# Mutations in a nanobody designed against Odoribacter GldH

The target was the gliding motility-associated lipoprotein GldH from Odoribacter.

Target sequence: MKRMLNLLGILAGLVLGTGCDHTTVGYLDVRNAGYRPDTVYFKAVLNPEDPEEARRIQFEIPWQTTPIEGVQGTLPISYQIRSIVCKQGQEEAIRQFRMIRKGVIELPWDHTVPRGDYIFNLQISNEGRSLAKDSLITIIIN

Starting nanobody, numbered sequentially rather than by an antibody scheme: QVQLVETGGGLVQPGGSLRLSCTASGFISSAKYATWYRQAPGKQRELVAVINRGGRGTNYTDSVRGRFTISRDNTKNMVYLQMNSLKPEDTAVYYCNVESSSSWGQGTQVTVSS

All structures and binding outcomes described here were computed predictions, and none was measured in an assay.

## 1. Y33L

The first design replaced the binder's CDR1 residue Tyr33, which rested against target Ile57 and Gln58, with leucine. Predicted affinity decreased sharply relative to the starting nanobody, which remained the parent. No reliable binding pose emerged. Leucine is hydrophobic, but probably could not replace a flat aromatic ring against this target helix.

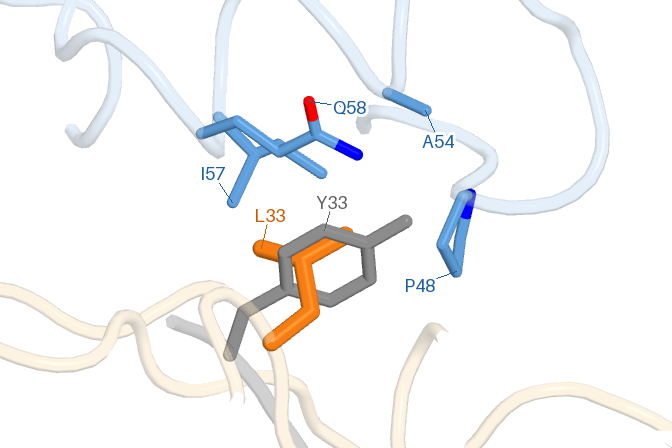
Y33L, with the old side chain in gray, the new one in orange, and target Pro48, Ala54, Ile57 and Gln58 in blue. Here and below, any dashes link polar atoms that lie close in one sampled model; a bond that most other predictions lack is treated as absent in the text.

## 2. K32E and Y33F

This design reversed the charge of binder Lys32, which touched target Gln58, and removed the hydroxyl from binder Tyr33, which touched Ile57 and Gln58. The model indicated severely impaired binding, and the parent was kept. The binder could not be placed with confidence, and this design alone could not show which mutation was responsible.

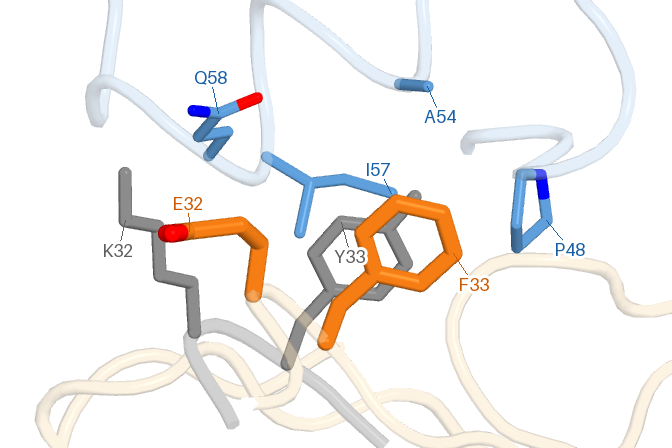
K32E and Y33F beside target Pro48, Ala54, Ile57 and Gln58.

## 3. N52S and G54S

Serine replaced two residues in the binder's CDR2: Asn52, which hydrogen-bonded to target Glu60 and lay against Trp109, and Gly54, which had no persistent contact. The pair yielded a binder predicted to grip the target more firmly, and it became the parent.

Ser52 kept the Trp109 contact without the hydrogen bond, while Ser54 only grazed Glu60. These contacts did not explain the gain, and neither mutation could be credited separately.

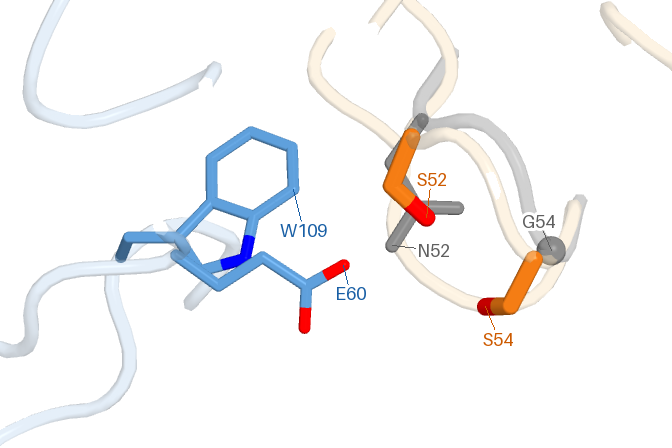
N52S and G54S with target Glu60 and Trp109.

## 4. V50Q

Binder Val50, a CDR2 residue packed against target Ile57, was changed to glutamine. With V50Q in place, predicted binding fell steeply, so valine was retained. The model found no dependable arrangement of the complex. A polar amide was probably costly to bury against the nonpolar side chain of Ile57.

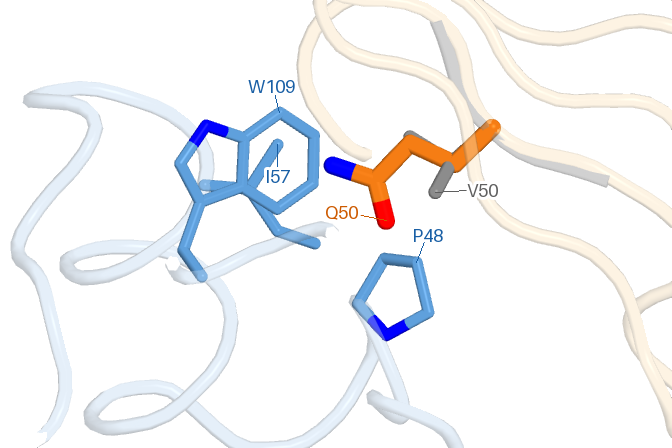
V50Q superimposed on the parent's pose, with target Pro48, Ile57 and Trp109.

## 5. Y33M

Methionine took the place of binder Tyr33, next to target Ile57 and Gln58. When Y33M was introduced, the computed verdict was a large impairment of binding, and the parent stood.

Met33 nevertheless kept those contacts and reached target Pro48 and Ala54, while binder Ser52 gained packing and a hydrogen bond with target Glu60. The contacts therefore did not account for the loss. A flexible chain may have supported this site less well than a rigid ring.

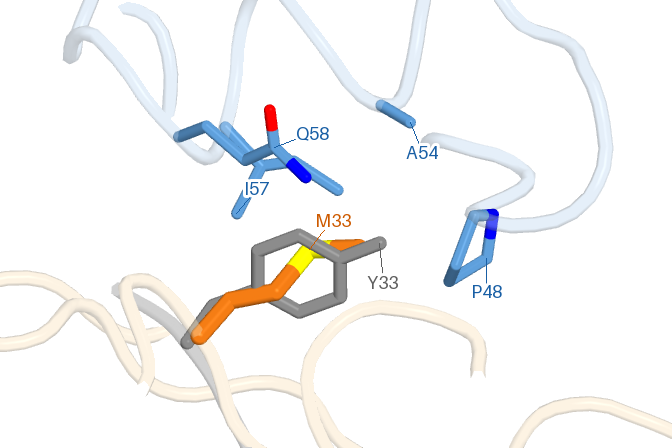
Y33M among target Pro48, Ala54, Ile57 and Gln58.

## 6. T58F

Binder Thr58 in CDR2, which only brushed target Trp109 and Asp110, became phenylalanine. The variant's predicted affinity was far below the parent's, and it was discarded. Its position on the target was uncertain. The large ring may have crowded this margin of the interface, or the local backbone may have depended on the β-branched threonine.

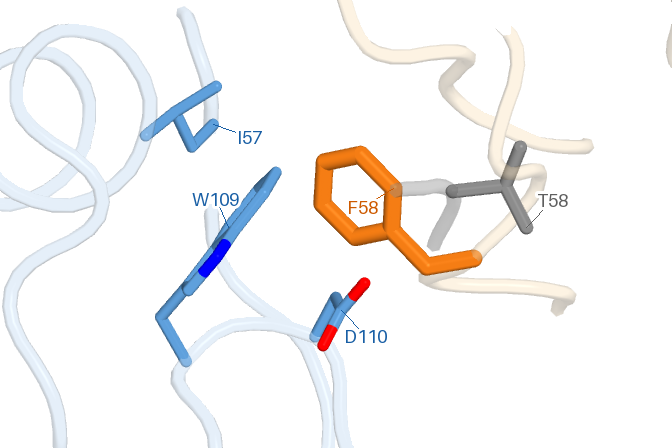
T58F near target Ile57, Trp109 and Asp110.

## 7. G57S

This mutation added a small polar side chain at binder Gly57, a CDR2 residue in slight contact with target Trp109 and Asp110. Modelling of G57S showed greatly impaired binding, so glycine stayed. No trustworthy pose was obtained. Glycine permits close approach and backbone angles that other residues disfavor, and either property could have mattered here.

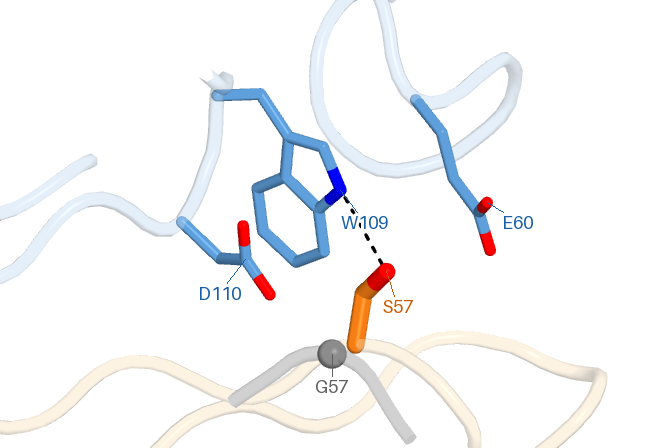
G57S with target Glu60, Trp109 and Asp110.

## 8. G57R

Binder Gly57 was next changed to arginine, placing a long, positive side chain near target Trp109 and the acidic Asp110. G57R yielded a binder expected to hold the target much less firmly than the parent, and it was dropped. The complex was too uncertain to assign contacts. Any charge attraction apparently failed to offset the loss of glycine.

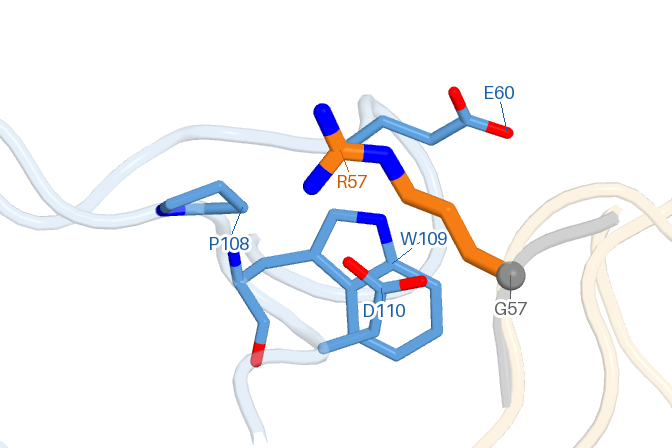
G57R overlaid on the parent's pose, with target Glu60, Pro108, Trp109 and Asp110.

## 9. Y33F

Binder Tyr33, still against target Ile57 and Gln58, was changed to phenylalanine, this time with Lys32 intact. With Y33F in place, predicted binding rose, and the design became the parent.

Phe33 kept the old contacts and added target Pro48 and Ala54. Binder Arg53 gained a hydrogen bond to the backbone of target Gln58, while Lys32 lost its contact there. A ring without a hydroxyl probably suited this largely nonpolar patch. The result cast suspicion on K32E in design 2, although that design also lacked the new CDR2 serines.

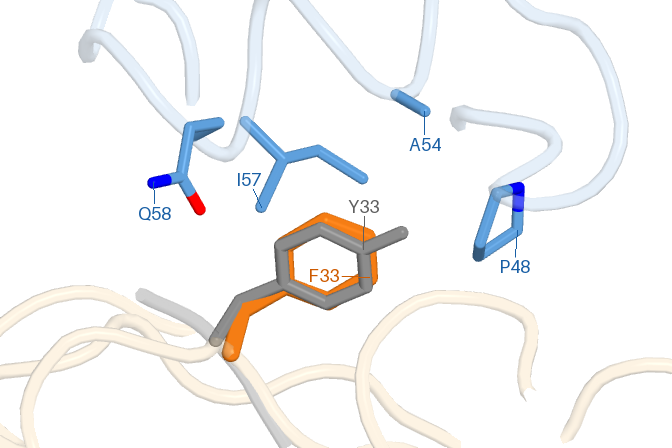
Y33F facing target Pro48, Ala54, Ile57 and Gln58.

## 10. V50I

Binder Val50, in contact with target Ile57, was lengthened by one carbon to isoleucine. Once V50I was introduced, the prediction was an improvement in binding, and the mutation was carried forward.

Ile50 retained Ile57 and also met target Leu46, Pro48 and Trp109. It likely filled a hydrophobic hollow that valine had left partly empty, without the polarity that glutamine had brought.

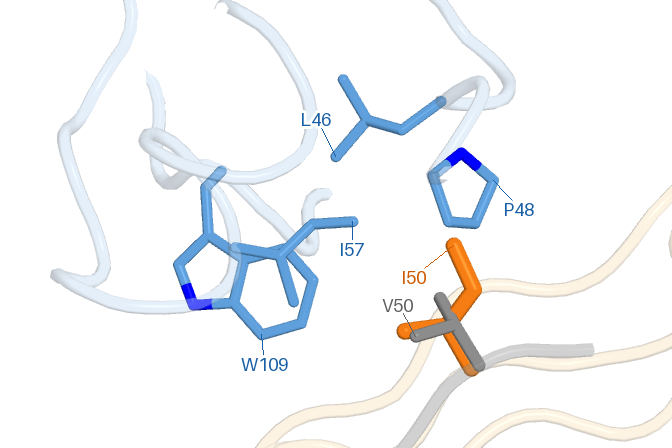
V50I among target Leu46, Pro48, Ile57 and Trp109.

## 11. R56Y and G57P

Binder Arg56, which lightly touched target Asp110, became tyrosine, and binder Gly57, which skimmed Trp109 and Asp110, became proline. The variant's computed affinity decreased greatly, leaving the parent unchanged. No well-defined complex was predicted. Proline may have distorted CDR2, consistent with the earlier Gly57 replacements, but the effect of losing arginine's charge could not be separated.

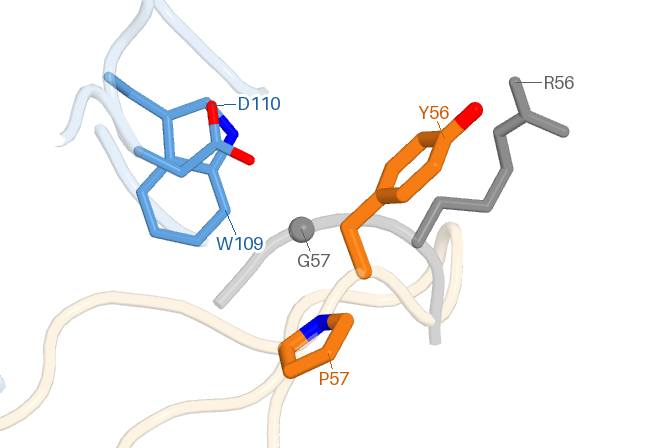
R56Y and G57P placed on the parent's pose, with target Trp109 and Asp110.

## 12. N59E

Glutamate replaced binder Asn59, a CDR2 residue hydrogen-bonded to the backbone of target Ala44 and Leu46. The model reported strongly impaired binding, and asparagine was kept. The variant had no convincing pose. An asparagine side chain can both donate and accept hydrogen bonds, whereas the longer, charged glutamate only accepts them, so it probably could not pair with this target loop in the same way.

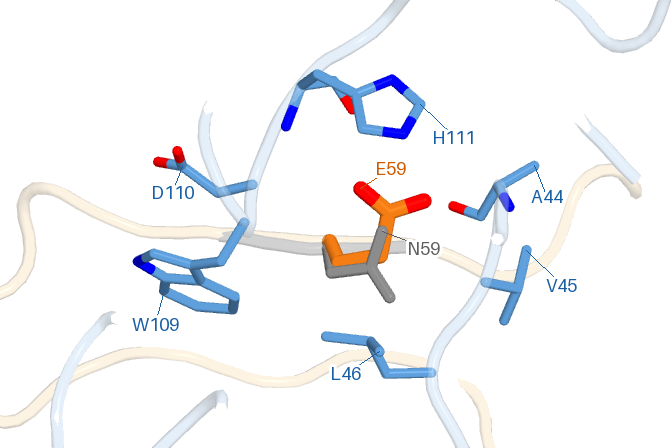
N59E superimposed on the parent's pose, with target Ala44, Val45, Leu46, Trp109, Asp110 and His111.

## 13. I50T and G57K

Threonine replaced binder Ile50, which sat among target Leu46, Pro48, Ile57 and Trp109, and lysine replaced binder Gly57, at the edge of Trp109 and Asp110. The resulting binder was predicted to grip far less firmly than the parent and was set aside.

Thr50 touched only Ile57. Lys57 formed a salt bridge with target Glu60 and lay against Trp109 and Asp110. Binder Asn59 gained contact with Asp110 but lost its hydrogen bond to the Leu46 backbone, and binder Ser52 and Glu99 lost their packing against target Trp109 and Gln58, respectively. The new salt bridge apparently could not repay these losses, though neither mutation was tested alone.

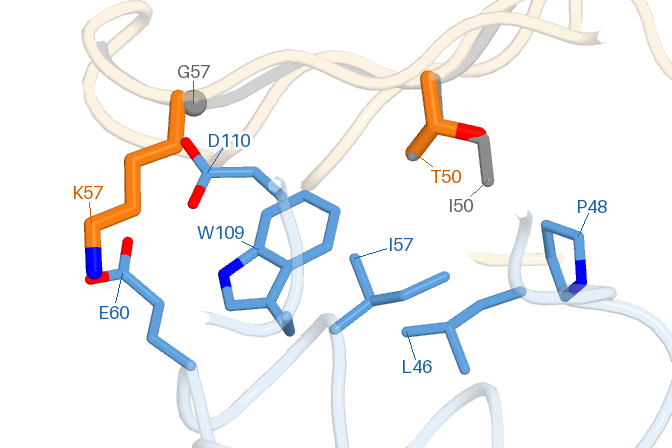
I50T and G57K with target Leu46, Pro48, Ile57, Glu60, Trp109 and Asp110.

## 14. T35S

Binder Thr35, a CDR1 residue resting against target Pro48, was trimmed to serine. With T35S in place, predicted binding stayed about level, and the parent was retained. Ser35 made only marginal contact with Pro48, suggesting that the threonine methyl contributed little.

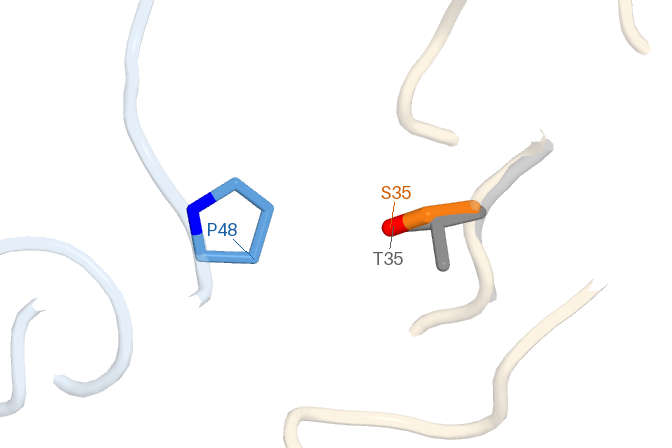
T35S beside target Pro48.

## 15. I50V and G55D

Binder Ile50, which contacted target Leu46, Pro48, Ile57 and Trp109, reverted to valine, and binder Gly55, which had no lasting contact, became aspartate. When both were introduced, the computed verdict was a large impairment of binding, and neither was kept.

Val50 reached only Ile57, and Asp55 did not engage the target. Binder Ser52 and Ser54 gained hydrogen bonds to target Glu60, while binder Glu99 lost its packing against Gln58. Given design 10, the shorter valine probably explained some of the decline, and Asp55 may also have altered the loop's shape.

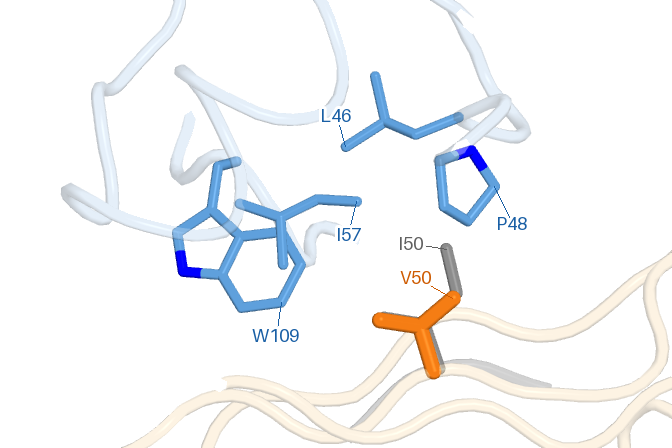
I50V with target Leu46, Pro48, Ile57 and Trp109.

## The best design and what the target favored

Design 10, carrying Y33F, V50I, N52S and G54S, was the best overall. It had a confidently modelled interface and was predicted to bind far better than the starting nanobody.

Final sequence: QVQLVETGGGLVQPGGSLRLSCTASGFISSAKFATWYRQAPGKQRELVAIISRSGRGTNYTDSVRGRFTISRDNTKNMVYLQMNSLKPEDTAVYYCNVESSSSWGQGTQVTVSS

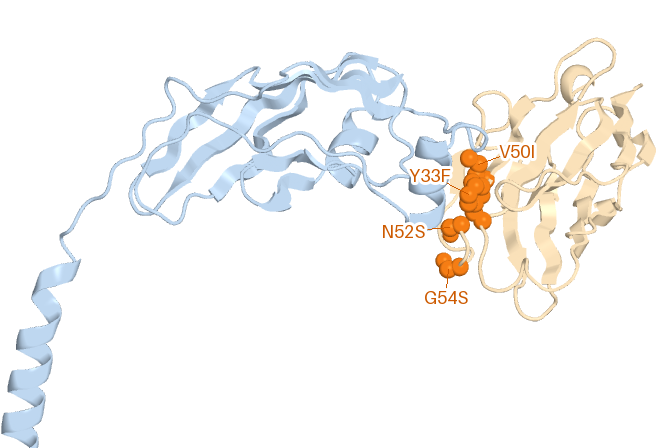
The whole final complex, with the target in pale blue, the binder in pale orange and the side chains that differ from the start as orange spheres.

The predictions favored close nonpolar packing against the target patch formed by Leu46, Pro48, Ala54, Ile57 and Trp109. Binder position 33 did best with an aromatic ring lacking a hydroxyl, and position 50 with the branched, hydrophobic isoleucine. Binder Leu47 and Thr35 also covered Pro48, with serine tolerated at 35, and the small Ser52, introduced together with Ser54, lay against Trp109.

Polar contacts surrounded this core. Binder Asn59 hydrogen-bonded to the backbone of target Ala44 and Leu46, and its neutral amide was strongly preferred to glutamate. Binder Arg53, Glu99 and the Ala31 backbone hydrogen-bonded to target Gln58, and binder Asp62 formed a salt bridge with target Arg115, although these positions were never mutated.

The predictions argued against leucine or methionine at binder position 33, polar residues at 50, a bulky ring at 58 and possibly an acid at 32. Every design that replaced binder Gly57 fared much worse, and added bonds to target Glu60 did not rescue designs with an altered core. The favored binder kept Phe33 and Ile50 on the hydrophobic patch, with Gly57 and Asn59 intact.